The target is a head-tail joining protein from Pseudoalteromonas, or possibly one domain of it. The binding site runs along one of its helices, continues into the loop that follows, and takes in part of a second helix.

Target sequence: MNIDQLKANLIEAQQAYHDLLTGQAVVSFVRSGRETRFTQAKKADLKNYIDELETLINGTSQRRRGPARLSL

The starting design is a 77-residue minibinder: SELATPRRLVKAPKKFNRNSIKFLKKALKGGKGVDIIRQDIAIFEDYITALEKATSLDELAAISAKYFRLMVAVHDQ

Backbone model:
């Protein structure tokens, strides 16, 4: 799977979450070739999707130190 | 690089943010939540400016993550 496509999906999902947070009643974006609609009631589901995308992106490209380690 | 800034990932967020700003400016006339509404407008204006300067998908992803965290901090933890 293409990491650039995962990043594009993440950007679109984050924008949809922006729109929900500003009080818009319904937002939509394309997911797996299908338009998906989110309401305020499904905000947590969209947040979980964002977290999943972040994990996939970090798991496929990250070979760095953990957060608790400082460069010496 | 063929993965430079895709027009869709710049134009669509700009359009959504401009429409959101119009909606929020109308909501200011209601007099409720003025401080939060003004913060949202400022965040969206900064986001539009950052999108105009982005030159790669990686920059777009970083910008989007930054403004996502700002919005979460304003609206819920």
């Amino acid at each position: 799977m293409n990491i650039d496509q995962l990043k594009a999906n993440l950007i679109e999902a984050q924008q949809a979450y922006h729109d929900l947070l500003t009080g818009q009643a319904v937002v939509s974006f394309v997911r797996s070739g299908r338009e998906t609609r989110f309401t305020q009631a499904k905000k947590a589901d969209l947040k979980n999707y964002i977290d999943e995308l972040e994990t996939l992106i970090n798991g496929t490209s990250q070979r760095r130190r953990g957060p608790a380690r400082l460069s010496l | 690089s063929e993965l430079a800034t895709p027009r869709r990932l710049v134009k669509a967020p700009k359009k959504f943010n401009r429409n959101s700003i119009k909606f929020l400016k109308k909501a200011l006339k209601g007099g409720k939540g003025v401080d939060i509404i003004r913060q949202d407008i400022a965040i969206f204006e900064d986001y539009i400016t950052a999108l105009e300067k982005a030159t790669s998908l990686d920059e777009l992803a970083a910008i989007s993550a930054k403004y996502f965290r700002l919005m979460v901090a304003v609206h819920d933890q």

On the target, the first helix presents the charged Asp4, Lys7 and Glu12, the polar Gln14, Gln15 and His18, and the largely nonpolar Ile11, Tyr17 and Leu21. It ends at Thr22, ahead of loop residues Gly23 and Gln24, while the second helix contributes Lys47 and Ile50. The binder meets this surface with three helices.

All structures and outcomes here are computed predictions, and none has been checked by experiment. Each mutant is made from, and compared with, the best design so far, called the template.

## Mutant 1: p.Ser64His

Ser64, on the binder's third helix, rests against target Ile11 and hydrogen-bonds to Gln14. Swapping it for histidine is predicted to destabilize the complex, so the starting design stays the template. No reliable binding pose emerges, perhaps because the ring is too bulky for the space serine occupies.

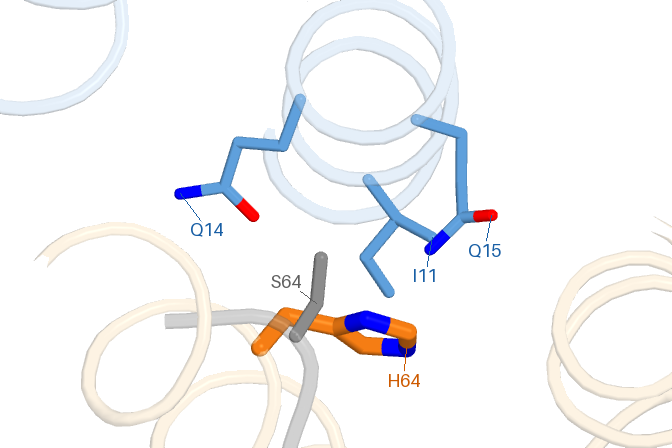
The p.Ser64His swap, with the old side chain in gray, the new one in orange, and target Ile11, Gln14 and Gln15 in blue. Throughout, dashed lines are the polar contacts of just the one model drawn; the text follows the consensus of the predictions, so the two can differ.

## Mutant 2: p.Ala65Thr

Next door, binder Ala65 only grazes target Gln14. With threonine here, predicted affinity increases, and this mutant becomes the template. Thr65 hydrogen-bonds with Gln14, through backbone as well as side-chain atoms. Its hydroxyl probably satisfies a polar partner that alanine's methyl group cannot.

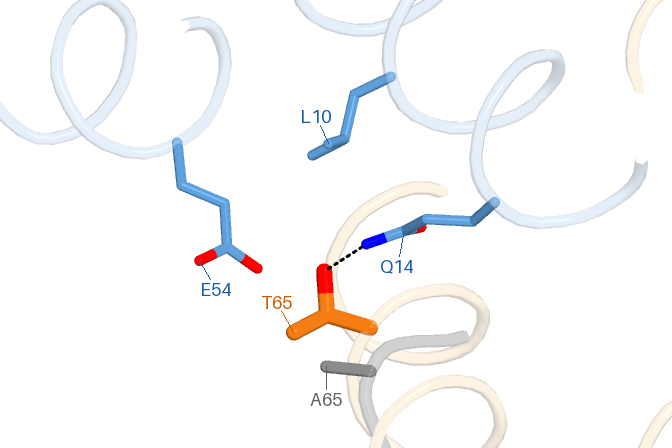
The p.Ala65Thr swap beside target Leu10, Gln14 and Glu54.

## Mutant 3: p.Phe16Ser

Phe16, on the binder's first helix, lies against target Gln15. Serine is predicted to be tolerated, with no gain, and is not kept. It hydrogen-bonds to Gln15 and Asp19, and a salt bridge appears between binder Arg8 and target Glu12. These polar contacts may roughly repay the loss of the ring.

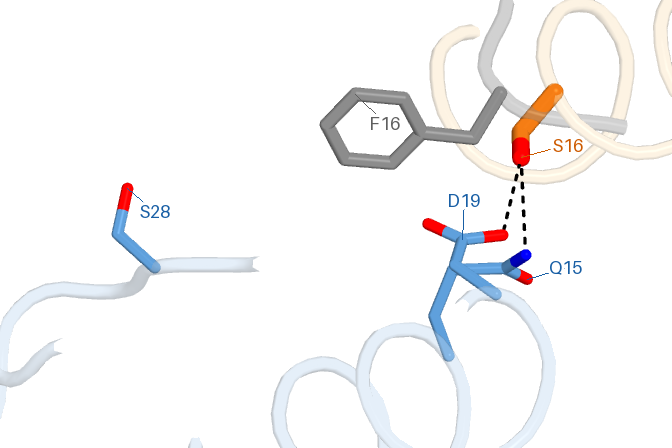
The p.Phe16Ser swap with target Gln15, Asp19 and Ser28.

## Mutant 4: p.Tyr47Phe/p.Phe68Val

Tyr47, on the binder's second helix, leans on target His18, while Phe68, on the third, nestles among target Gln14, Tyr17, Lys47 and Ile50. Together the swaps are predicted to diminish binding sharply, and both are dropped. The mutant cannot be placed on the target with confidence. Shrinking the well-surrounded Phe68 is the likelier cause, though the pair does not separate the two effects.

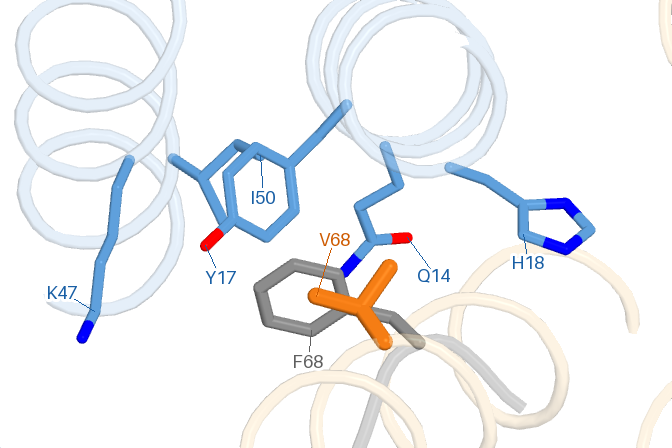
The p.Phe68Val swap among target Gln14, Tyr17, His18, Lys47 and Ile50.

## Mutant 5: p.Leu9Arg

Leu9, on the binder's first helix, contacts target Ala8. Arginine leaves predicted affinity about the same, and the template stands. Arg9 just brushes target Glu12, while binder Tyr47 and Met71 lose their packing against target His18 and Leu21, respectively. The contacts do not explain why these losses cost so little.

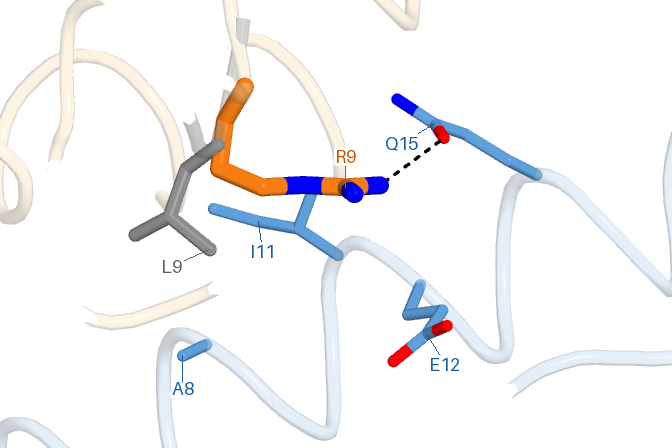
The p.Leu9Arg swap near target Ala8, Ile11, Glu12 and Gln15.

## Mutant 6: p.Tyr47Gln

Binder Tyr47, which sits against target His18, now changes alone. Glutamine is predicted to be neutral and is not adopted. It makes only glancing contact with His18, suggesting that the aromatic packing at this position is dispensable.

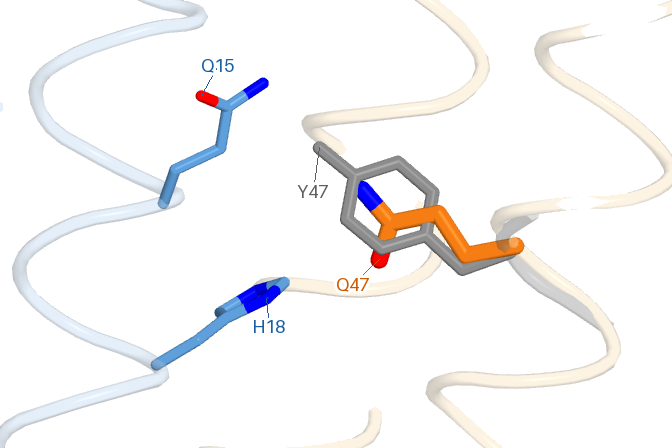
The p.Tyr47Gln swap with target Gln15 and His18.

## Mutant 7: p.Pro13Leu/p.Met71Leu

Pro13, on the binder's first helix, touches target Gln15, and Met71, on the third, covers target His18 and Leu21. Predicted binding hardly moves with leucine at both positions, so neither is retained. Leu13 reaches Ile11 as well as Gln15, and Leu71 keeps methionine's partners. This looks like an even exchange of nonpolar side chains, although opposing effects could be cancelling.

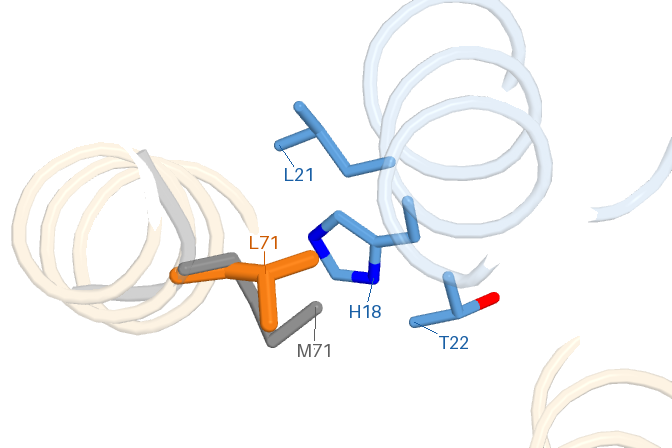
The p.Met71Leu swap beside target His18, Leu21 and Thr22.

## Mutant 8: p.Phe68Leu

Binder Phe68 spans both target helices, from Gln14 and Tyr17 to Lys47 and Ile50. Predicted affinity decreases with leucine, and phenylalanine stays. Leu68 holds on to Gln14 and Tyr17 but loses the second helix. New packing of binder Phe16 on target Asp19 and binder Ser64 on target Gln14 does not make up the difference. The position seems to need the ring's reach as well as its hydrophobicity.

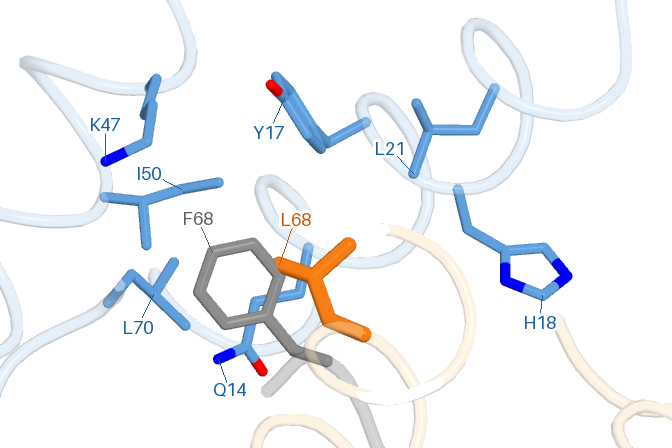
The p.Phe68Leu swap amid target residues including Gln14, Tyr17, Lys47 and Ile50.

## Mutant 9: p.Phe23Leu

Phe23, on the binder's first helix, is in only faint contact with target Thr22. Leucine is predicted to neither boost nor diminish binding, leaving the template as it is. Leu23 skims target Gln24, so neither side chain appears to do much here. Elsewhere, binder Leu60, Val72 and Asp76 pick up contacts with target Ile11, Lys47 and Tyr17, respectively, without evident benefit.

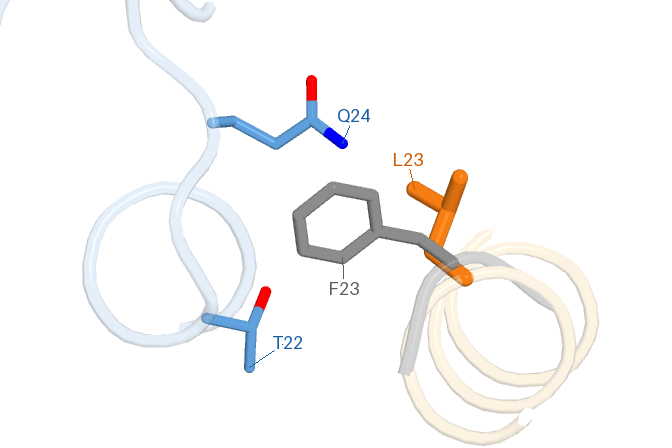
The p.Phe23Leu swap with target Thr22 and Gln24.

## Mutant 10: p.Pro13Asn

Binder Pro13 rests on target Gln15. Asparagine is predicted to be tolerated but no better, and is not carried forward. It scarcely reaches Ile11 and Gln15, while binder Phe23 settles against target Gln24. With proline, leucine and asparagine all appearing in similarly ranked designs, position 13 seems undemanding.

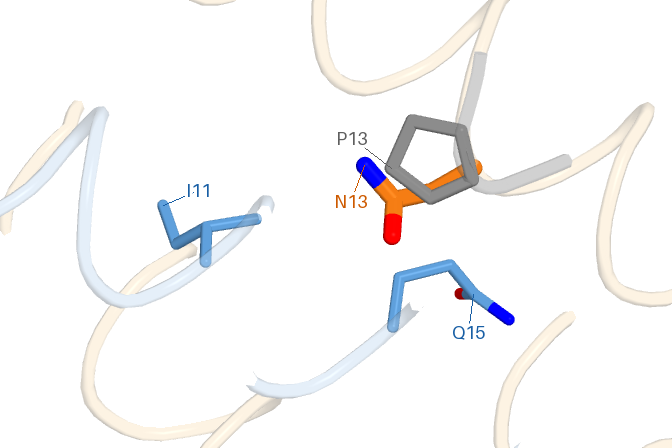
The p.Pro13Asn swap near target Ile11 and Gln15.

## Mutant 11: p.Asn17Glu

Asn17, on the binder's first helix, hydrogen-bonds to target Gln15. Predicted affinity holds steady with glutamate, so the template keeps asparagine. Glu17 lies against target His18 and hydrogen-bonds to it, but also approaches the negatively charged Asp19. Repulsion may offset both that new bond and the contacts gained by binder Phe16 with Asp19 and binder Asp76 with target Tyr17.

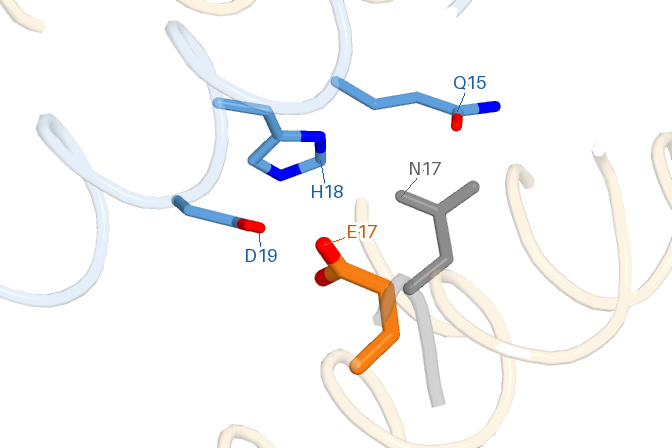
The p.Asn17Glu swap with target Gln15, His18 and Asp19.

## Mutant 12: p.Asp58Trp/p.Ala61Asn

On the binder's third helix, Asp58 forms a salt bridge with target Lys7, and Ala61 fits against Lys7 and Ile11. The pair of swaps is predicted to be severely damaging and is discarded. The modelled complex has no dependable arrangement. Tryptophan cannot form the salt bridge, and asparagine may crowd a snug nonpolar contact, so either or both could be responsible.

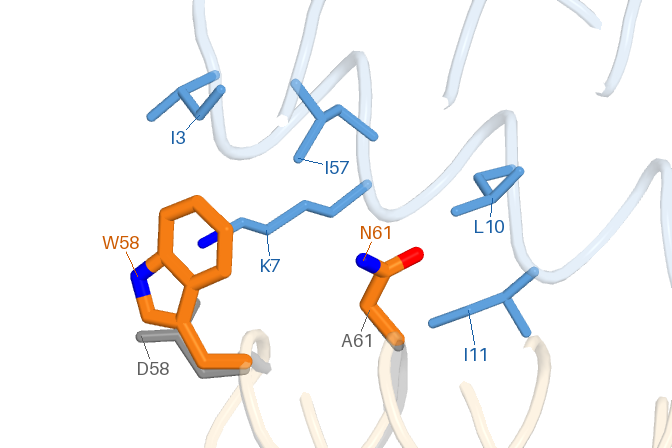
The p.Asp58Trp/p.Ala61Asn mutant laid onto the template's pose, with target Ile3, Lys7, Leu10, Ile11 and Ile57.

## Mutant 13: p.Asp40Lys/p.Phe44Leu

On the binder's second helix, Asp40 hardly reaches target Thr22, while Phe44 presses on His18 and Thr22. This combination is predicted to boost binding greatly and becomes the template. Lys40 hydrogen-bonds to the backbone of target Leu21, and Leu44 touches only His18. Binder Ser20 now meets Thr22 with packing and a hydrogen bond, and binder Arg8 forms its salt bridge with target Glu12.

The end of a helix exposes backbone carbonyls, which suit lysine's positive charge better than aspartate's negative one. The smaller leucine may also make room around Thr22. Neither swap is tested alone, so the credit belongs to the pair.

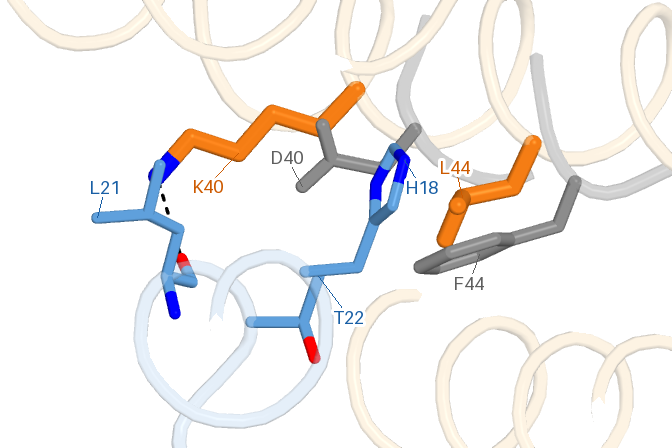
The p.Asp40Lys/p.Phe44Leu swaps with target His18, Leu21 and Thr22.

## Mutant 14: p.Phe23Arg

In the new template, binder Phe23 lies over target Thr22 and Gly23. Arginine is predicted to stabilize the complex and joins the template. Arg23 hydrogen-bonds to both the backbone and the side chain of Thr22 while stretching along Gly23 and Gln24. A long, positive hydrogen-bond donor probably matches this helix end better than a purely nonpolar group does.

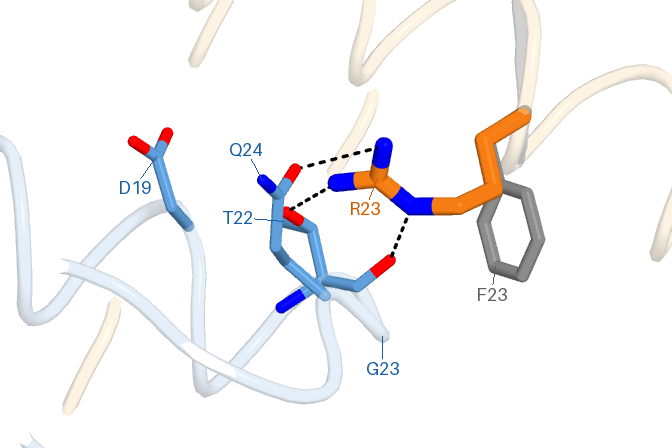
The p.Phe23Arg swap beside target Asp19, Thr22, Gly23 and Gln24.

## Mutant 15: p.Arg23Glu

This swap reverses the charge of binder Arg23, which bonds to target Thr22 and lines the adjoining loop. Predicted affinity decreases, and arginine remains. Glu23 finds no lasting contact with the target, plausibly because a carboxylate cannot donate hydrogen bonds and is poorly matched to the partial negative charge at this end of a helix.

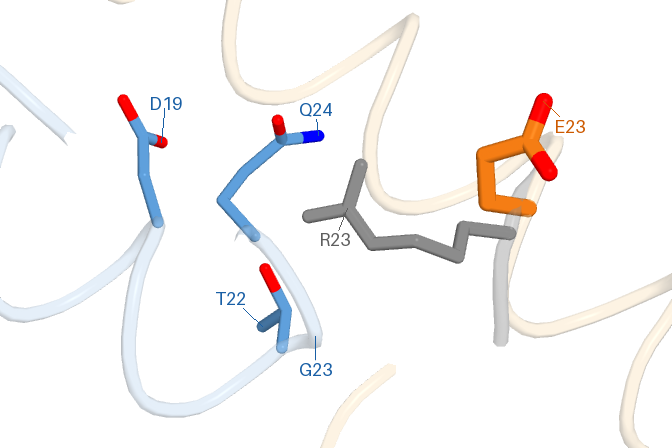
The p.Arg23Glu swap beside target Asp19, Thr22, Gly23 and Gln24.

## Mutant 16: p.Ser64Asn/p.Met71Ile

Binder Ser64 still touches target Ile11 and bonds to Gln14, while binder Met71 lies across target His18, Leu21 and Thr22. The double swap is predicted to destabilize the complex strongly, so the template is unchanged. No trustworthy pose is available to inspect. Asparagine may crowd position 64, as suspected for histidine, but the branched isoleucine could also fit poorly at 71.

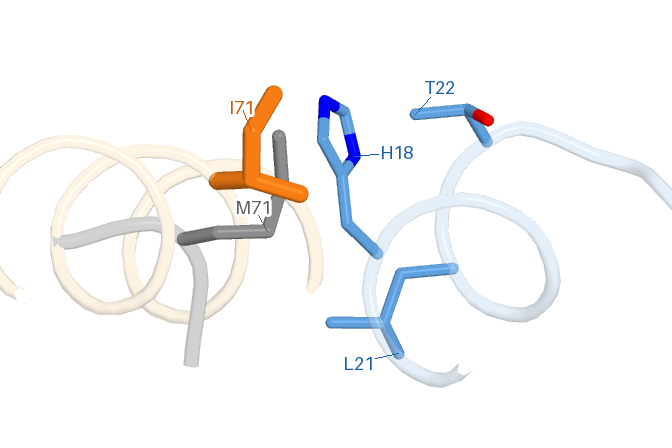
The p.Met71Ile swap with target His18, Leu21 and Thr22.

## What this target wants

The best design overall carries p.Phe23Arg/p.Asp40Lys/p.Phe44Leu/p.Ala65Thr. Its interface is modelled with confidence, and it is predicted to bind far better than the starting design.

Its sequence: SELATPRRLVKAPKKFNRNSIKRLKKALKGGKGVDIIRQKIAILEDYITALEKATSLDELAAISTKYFRLMVAVHDQ

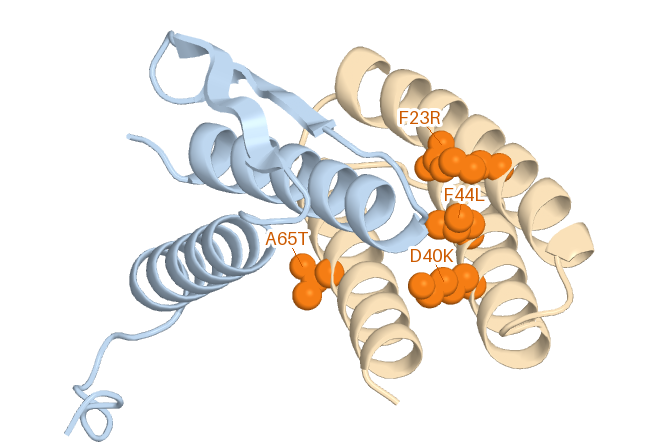
The whole final complex, with the target in pale blue, the binder in pale orange, and side chains that differ from the start as orange spheres.

The predictions favor a closely fitted third helix on the binder. Position 68 does best with a large aromatic side chain that reaches from target Gln14 and Tyr17 to Lys47 and Ile50. Small hydroxyl-bearing residues, serine at 64 and threonine at 65, suit target Gln14. Binder Asp58 and Ala61 look worth preserving opposite target Lys7 and Ile11, though the evidence covers them only as a pair.

Where the target's first helix ends, at Leu21 and Thr22, the predictions favor long, positive hydrogen-bond donors: arginine at binder position 23, and lysine at 40 in combination with leucine at 44. Binder positions 9, 13, 16, 17 and 47 appear more forgiving, and new contacts there bring no clear predicted gain. The changes the predictions argue against are a smaller side chain at 68, a bulkier one at 64, and a negative charge at 23.